The target was the PsbP protein from Flavobacteriaceae.

Target sequence: MKKIIFTLLLVSMSTLIVDAQEWITYKSTELGYSARFPVEPEFQTQGVSTAVGELQMKMAMATPNTEDDDNLIYSVIRSEYPGEGFIDATDDFIKNVLDGAIEGAVTNVQGTKIYDESVSFNNYPARYVKIEITGAFLYLNAYLVENMIYITQVICTPENDKNTSIKKFQESFELIKVK

Starting minibinder sequence: DDDDDDDEMVLSILKIFKDRVDKNPKLSDDEKDSAKSYMENLVEEILETPDDEEKKELIKELFKILLVFLYIESQ

Predicted starting complex, target first:
Amino acid sequence: MKKIIFTLLLVSMSTLIVDAQEWITYKSTELGYSARFPVEPEFQTQGVSTAVGELQMKMAMATPNTEDDDNLIYSVIRSEYPGEGFIDATDDFIKNVLDGAIEGAVTNVQGTKIYDESVSFNNYPARYVKIEITGAFLYLNAYLVENMIYITQVICTPENDKNTSIKKFQESFELIKVK
Amino acid sequence: DDDDDDDEMVLSILKIFKDRVDKNPKLSDDEKDSAKSYMENLVEEILETPDDEEKKELIKELFKILLVFLYIESQ
């Protein structure tokens, strides 16, 4: 018991040292992306019910110490849709997929959409969204890469709104070669 | 002042969470009750915590749980 507790403390200390000095590059060839987080992210897989069926949501979430970062949470979420509907998908179909994801998020937090901008990301359709809820802002970017949707999120309080780590995180998101 | 704003936020998030748990068809009644009780206890702890730093660490846990439930239902 004492040895197990000591080992856990050492691992925690190593993580804190890295987090305090420089952001961590998380890279997953399985999930097809990399992003930089202020601390080591935690991972979770959740089943999700959608209009097209049950999907697996792969979540990475980082919650840095308040003293070390301006934001409450950073996350990257990947979900995979059934691929059949995306073969030769029209622009309208793609727009409807992104619209559904964004309106779903807005409705589920009972929030107000402050902006929602259509952009191109590596020639993939994407949306940059900001949502207001009571006492917080949710920055949400959605990227539709073939039949995969990636969502990057940052949550902050109003007094820390528009801090430089929001853009730093969102711009760190990169697609990587899936093999 | 600032405590009142945090308290309003935390109570609003609890309301959102309970609504989403109640509407989740994949949870049994016992699982719904357990999830709501967990969040109620966390919110009570936040509201009773006088230290601003400790309170903010608990608020981060609150948002972590909200994000997990936000996407479970909606996709």
């Amino acid at each position: 018991m004492k040895k197990i507790i000591f080992t856990l403390l050492l691992v925690s200390m190593s993580t804190l040292i890295v987090d305090a000095q420089e952001w961590i590059t998380y890279k997953s060839t399985e999930l097809g992306y990399s992003a930089r987080f202020p601390v080591e992210p935690e991972f979770q897989t959740q089943g999700v019910s959608t209009a097209v069926g049950e999907l697996q949501m792969k979540m990475a979430m980082a919650t840095p110490n308040t003293e070390d970062d301006d934001n409450l949470i950073y996350s990257v979420i990947r979900s995979e849709y059934p691929g059949e509907g995306f073969i030769d998908a029209t622009d309208d179909f793609i727009k409807n997929v992104l619209d559904g994801a964004i309106e779903g998020a807005v409705t589920n937090v009972q929030g107000t959409k402050i902006y929602d901008e259509s952009v191109s990301f590596n020639n993939y359709p994407a949306r940059y969204v900001k949502i207001e809820i009571t006492g917080a802002f949710l920055y949400l970017n959605a990227y539709l890469v073939e039949n995969m949707i990636y969502i990057t999120q940052v949550i902050c309080t109003p007094e820390n709104d528009k801090n430089t780590s929001i853009k730093k995180f969102q711009e760190s998101f990169e697609l990587i070669k899936v093999k | 002042d600032d405590d009142d704003d945090d308290d309003e936020m935390v109570l609003s998030i609890l309301k959102i969470f309970k609504d989403r748990v109640d509407k989740n068809p994949k949870l049994s009644d016992d699982e719904k009750d357990s999830a709501k009780s967990y969040m109620e206890n966390l919110v009570e702890e936040i509201l009773e915590t006088p230290d601003d730093e400790e309170k903010k660490e608990l608020i981060k846990e609150l948002f972590k749980i909200l994000l997990v439930f936000l996407y479970i239902e909606s996709q």

All structures and binding outcomes described here were predicted by computation, and none has been measured.

Our model suggested that changing I to D at position 72 enhanced recognition of the target. In the loop after the binder's third helix, I72 had rested against the target's Q46. D72 instead touched the target's V48 and hydrogen-bonded to the backbone of its S49. A short polar side chain plausibly suited this stretch of strand, where backbone was available for bonding. This variant became the running best.

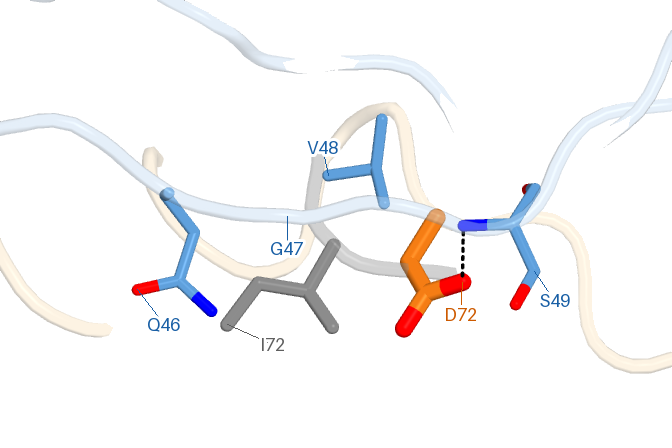
I to D at position 72 beside target Q46, V48 and S49, with the old side chain gray, the new one orange and the target's residues blue. In every panel, a dashed line is a polar contact in that particular model; the text counts only contacts that most of the models share.

The predicted outcome of I to A at position 59 was a loss in target engagement. I59, in the third helix, had only grazed the target's L72, and alanine made no lasting contact. So small a difference hardly explained the loss, although isoleucine may have supported its neighbors: the binder's K60 lost its hydrogen bond to the target's T66. I59 stayed.

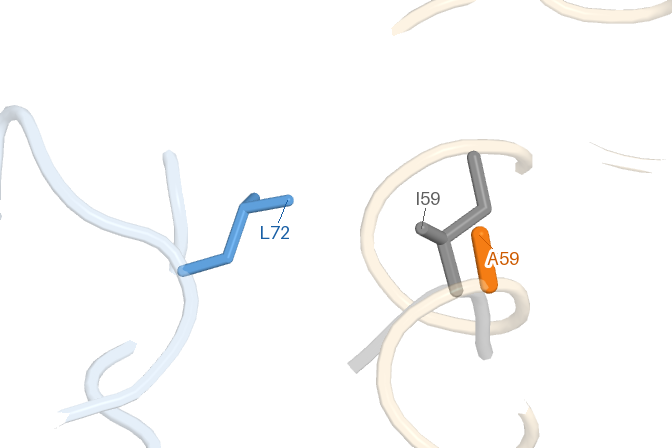
I to A at position 59, near target L72.

The bottom line on L to F at position 67 with E to S at position 73 was much poorer predicted binding. In the third helix, F67 kept leucine's contacts with the target's M61, I73 and I155 and reached its Q153. In the final loop, S73 gave up a backbone hydrogen bond to the target's S49 and contact with its T50. Either crowding by the ring or a loosened loop could have been responsible. Neither change was kept.

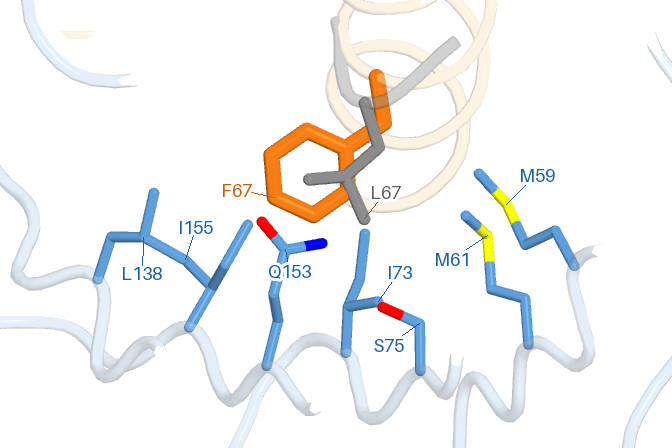
L to F at position 67, among target M61, I73, Q153 and I155.

The variant with I to F at position 16 and R to Y at position 20 was predicted to bind far worse. In the first helix, I16 had lain against the target's V109 and Q110, while R20 hydrogen-bonded to its N108. The variant could not be placed reliably on the target, so its contacts were unknown. The rings may have been too bulky, and both were discarded.

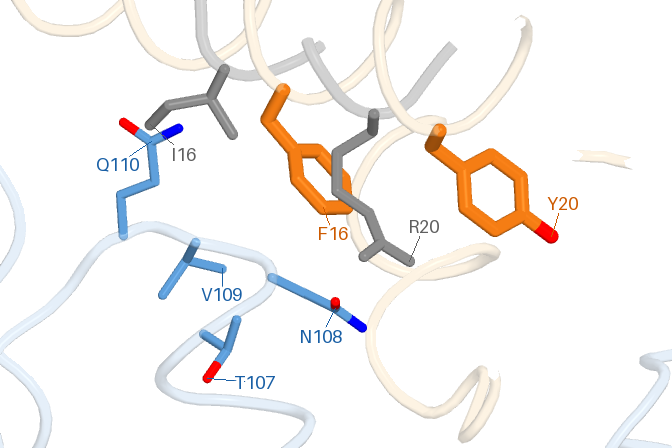
I to F at position 16 and R to Y at position 20, near target N108, V109 and Q110.

Our model suggested that R to A at position 20 with L to A at position 70 greatly hindered recognition. A20 lost hold of the target's N108. A70, in the third helix, kept a backbone hydrogen bond to that residue but lacked leucine's contacts with the target's A105 and V109. The shortened side chains probably left this target helix poorly covered, and the pair was dropped.

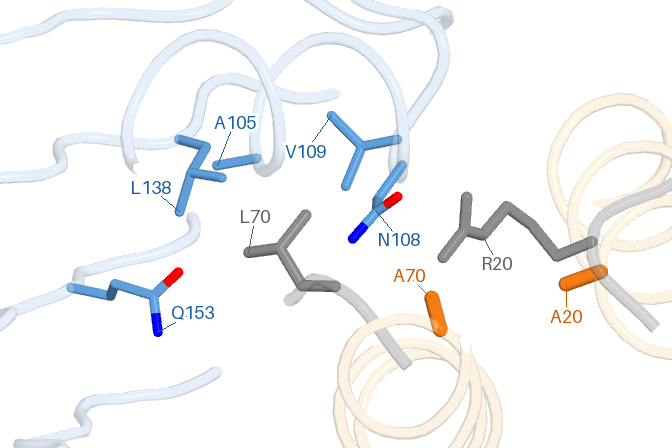
L to A at position 70 and R to A at position 20, near target A105, N108 and V109.

For E to K at position 57 with F to V at position 63, the predicted outcome was essentially no change. Within the third helix, K57 lost glutamate's hydrogen bonds to the target's T66. V63 still met the target's L72, I73 and I155, though not its A136. A smaller hydrophobic residue therefore seemed tolerable in this pairing, but the running best stood.

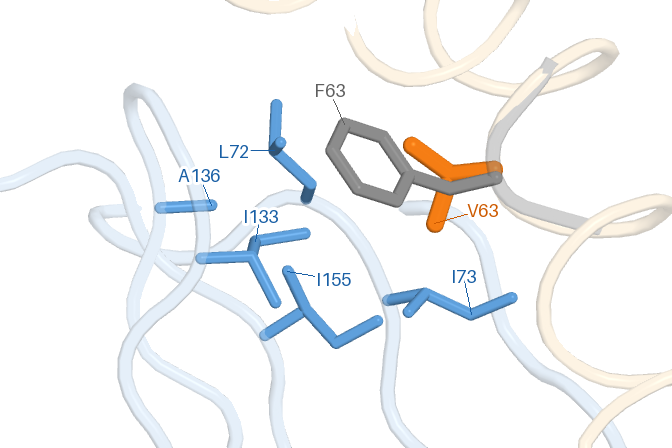
F to V at position 63, near target L72, I73, A136 and I155.

The verdict on E to F at position 8 with E to Y at position 61 was much poorer predicted binding. In the first helix, F8 only brushed the target's T134, which glutamate had lain against. Position 61, in the third helix, had no stable target contact either way. These modest differences did not account for so large a loss, and both glutamates stayed.

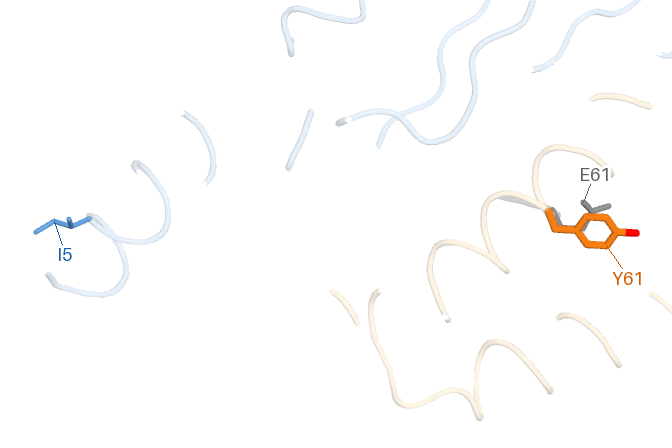
E to Y at position 61, with target I5.

The variant with D to Y at position 72 was expected to bind far worse. Tyrosine lay against the target's Q46, as isoleucine had, giving up aspartate's contacts with the target's V48 and S49. The binder also lost E73's backbone bond to target S49 and K26's salt bridge to target E54. A bulky residue apparently shifted the loop away from the strand, so D72 was retained.

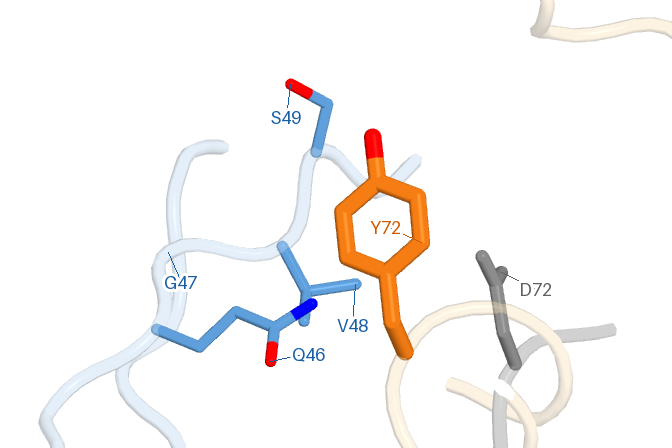
D to Y at position 72, beside target Q46, V48 and S49.

Our model suggested that E to Q at position 45 with E to D at position 73 made little difference to recognition. Position 45, in the second helix, formed no lasting target contact. D73 preserved the backbone bond to the target's S49 and traded contact with its T50 for a hydrogen bond to its N108. Either acidic residue appeared to serve, and the running best stood.

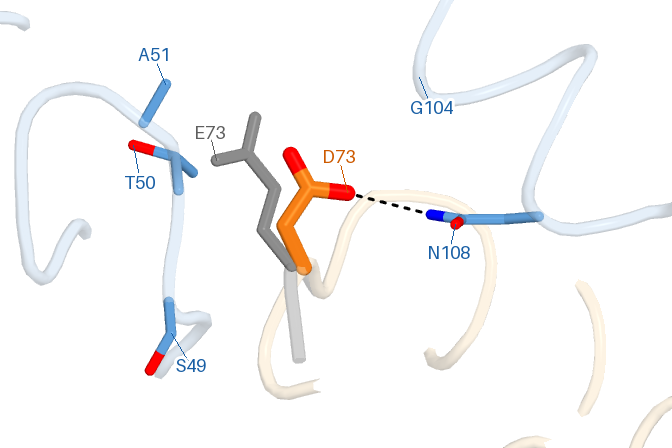
E to D at position 73, near target S49, T50 and N108.

The computed outcome of E to H at position 45 was no real change in engagement. Neither residue held the target. The binder's K56 lost its salt bridge to the target's E159, which suggested that this pairing was dispensable. Histidine was not adopted.

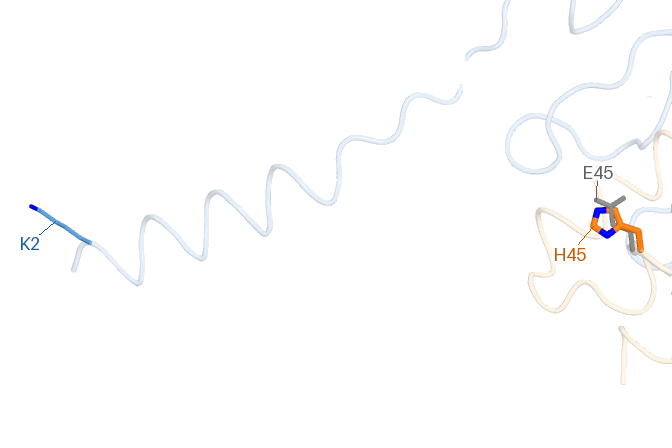
E to H at position 45, with target K2.

The bottom line on Y to L at position 71 was poorer predicted binding. Just past the third helix, Y71 had nestled among the target's M57, I77, A105, I151 and Q153, hydrogen-bonding to the last. Leucine reached only the target's M57 and I151. It probably filled this largely hydrophobic pocket less well than a ring, and tyrosine stayed.

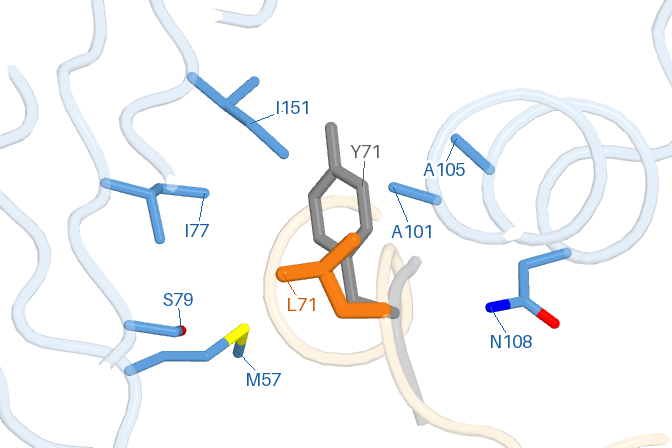
Y to L at position 71, near target M57, I77, A105 and I151.

The variant with Y to R at position 38 was predicted to bind about the same. Neither side chain on this part of the second helix engaged the target steadily, so the added charge presumably had no partner. The change was left behind.

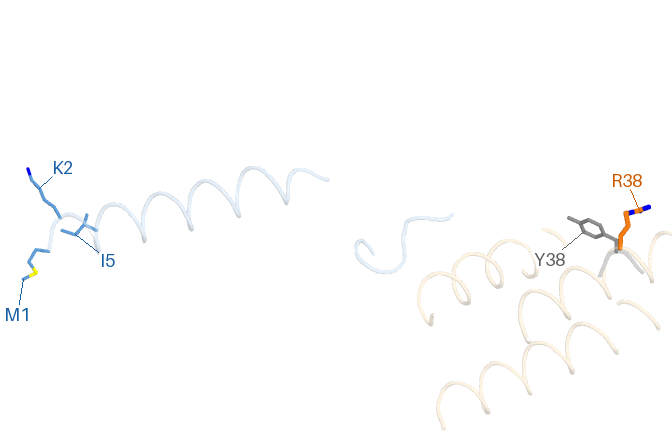
Y to R at position 38, with target M1, K2 and I5.

Our model suggested that Y to F at position 71 with E to Y at position 73 hindered recognition. F71 retained the pocket's hydrophobic contacts but, lacking a hydroxyl, lost the bond to the target's Q153. Y73 left the target's S49 and T50 for its A101, and the binder's D72 also let go of target S49. The loss could have come from either change, and neither was kept.

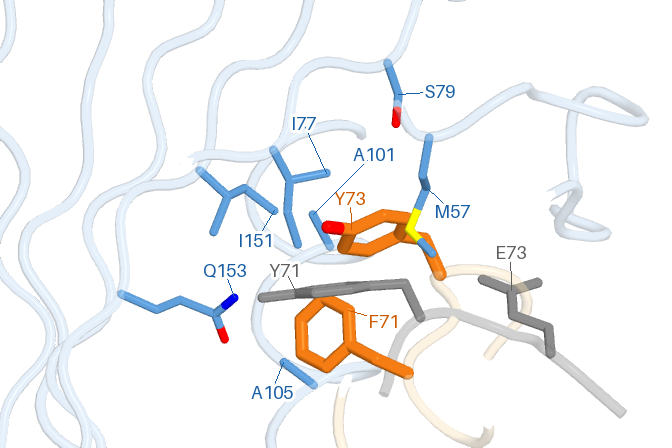
Y to F at position 71 and E to Y at position 73, near target M57, I77, A101 and Q153.

The predicted outcome of R to M at position 20 with L to Q at position 70 was improved engagement. M20 still touched the target's N108, without arginine's hydrogen bond. Q70 kept leucine's contacts while adding hydrogen bonds to the target's Q153 and the backbone of its A105. Glutamine plausibly supplied both the length to cover this surface and an amide to satisfy its polar groups, though the pairing left the credit uncertain. Both changes entered the running best.

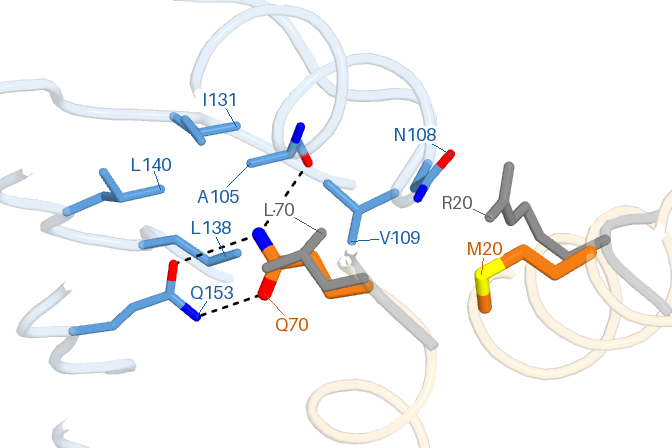
L to Q at position 70 and R to M at position 20, near target A105, N108, V109 and Q153.

The verdict on K to Q at position 60 with Y to F at position 71 was improved predicted binding. In the third helix, Q60 kept lysine's bond to the backbone of the target's P64 and exchanged a bond to its T66 for one to its L72 backbone. F71 held most of the pocket but lost the target's L140 and Q153. The earlier variant containing F71 had fared worse, but it carried Y73 and lacked Q70, whose bond to target Q153 may have made the hydroxyl unnecessary. Both changes were carried forward, with their separate effects unknown.

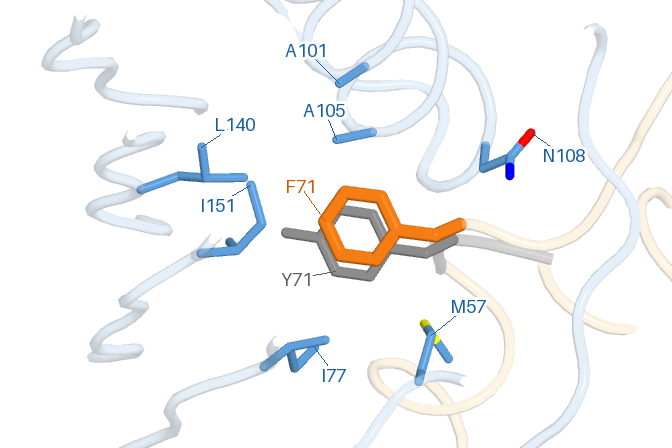
Y to F at position 71, near target M57, I77, A105 and I151.

The variant with D to E at position 5 was expected to bind about the same. This change near the start of the first helix preserved the charge, and neither residue made lasting target contact. D5 remained.

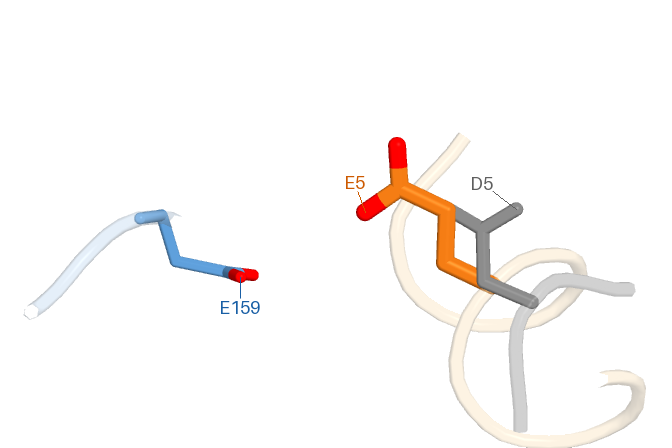
D to E at position 5, with target E159.

Our model suggested that K to R at position 26 had little effect on recognition. From the loop after the first helix, both residues hydrogen-bonded to the target's S49 and formed a salt bridge with its E54. Either positive side chain seemed adequate, and lysine stayed.

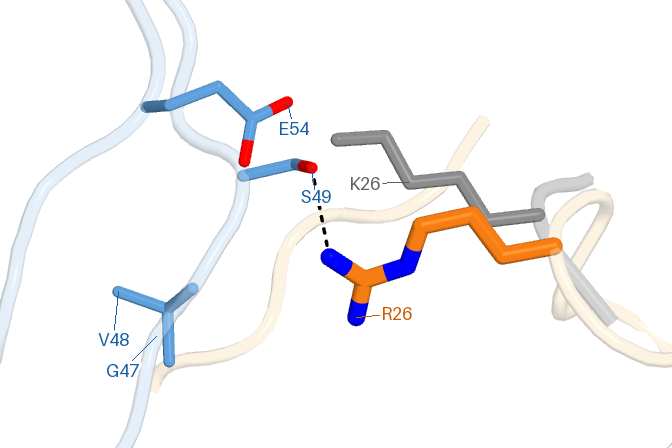
K to R at position 26, near target S49 and E54.

The computed outcome of M to N at position 20 with K to I at position 64 was a large loss in engagement. N20 replaced methionine's contact with the target's N108 with a hydrogen bond to that residue's backbone. I64, in the third helix, still touched the target's M61 and T63 but lost its I73 and the salt bridge to its E42. The binder's Q70 also lost much of its hold on the target helix. Both the missing charge and that disturbance may have contributed, and the pair was discarded.

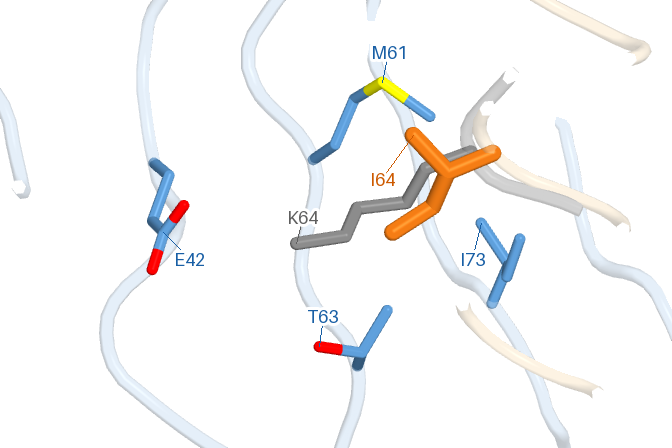
K to I at position 64, near target E42, M61, T63 and I73.

The best design overall carried M20, Q60, Q70, F71 and D72, and was predicted to bind far better than the start, with a confidently modelled interface.

Final sequence: DDDDDDDEMVLSILKIFKDMVDKNPKLSDDEKDSAKSYMENLVEEILETPDDEEKKELIQELFKILLVFQFDESQ

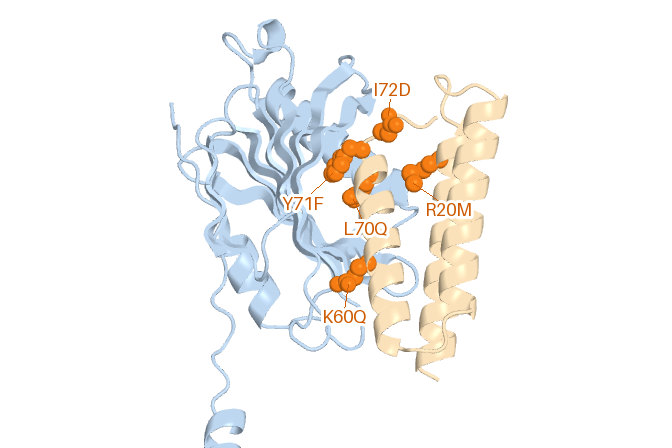
The final complex, with the target pale blue, the binder pale orange and the side chains that differ from the start shown as orange spheres.

The predictions favored an interface carried by the binder's third helix and the loop after it. Hydrophobic residues at 63 and 67 covered the target's sheet around I155, and an aromatic ring at 71 suited the pocket formed by target M57, I77, A105 and I151. Around this core, the best design placed glutamines at 60 and 70 to bond with target backbone, and lysine at 64 opposite target E42. The loop fared best with a short aspartate at 72 and an acidic residue at 73, whose backbone paired with target S49. Further support came from I16 and M20 against target N108 to Q110, and a positive residue at 26 facing target E54.

The predictions disfavored tyrosine at 72, leucine at 71 and alanine at 59. Evidence from paired changes also cautioned against rings at 8, 16, 20, 61, 67 and 73, serine at 73, short side chains at 20 and 70, and removing the charge at 64. The changes tried at 5, 38 and 45, which lacked lasting target contacts, offered no predicted gain.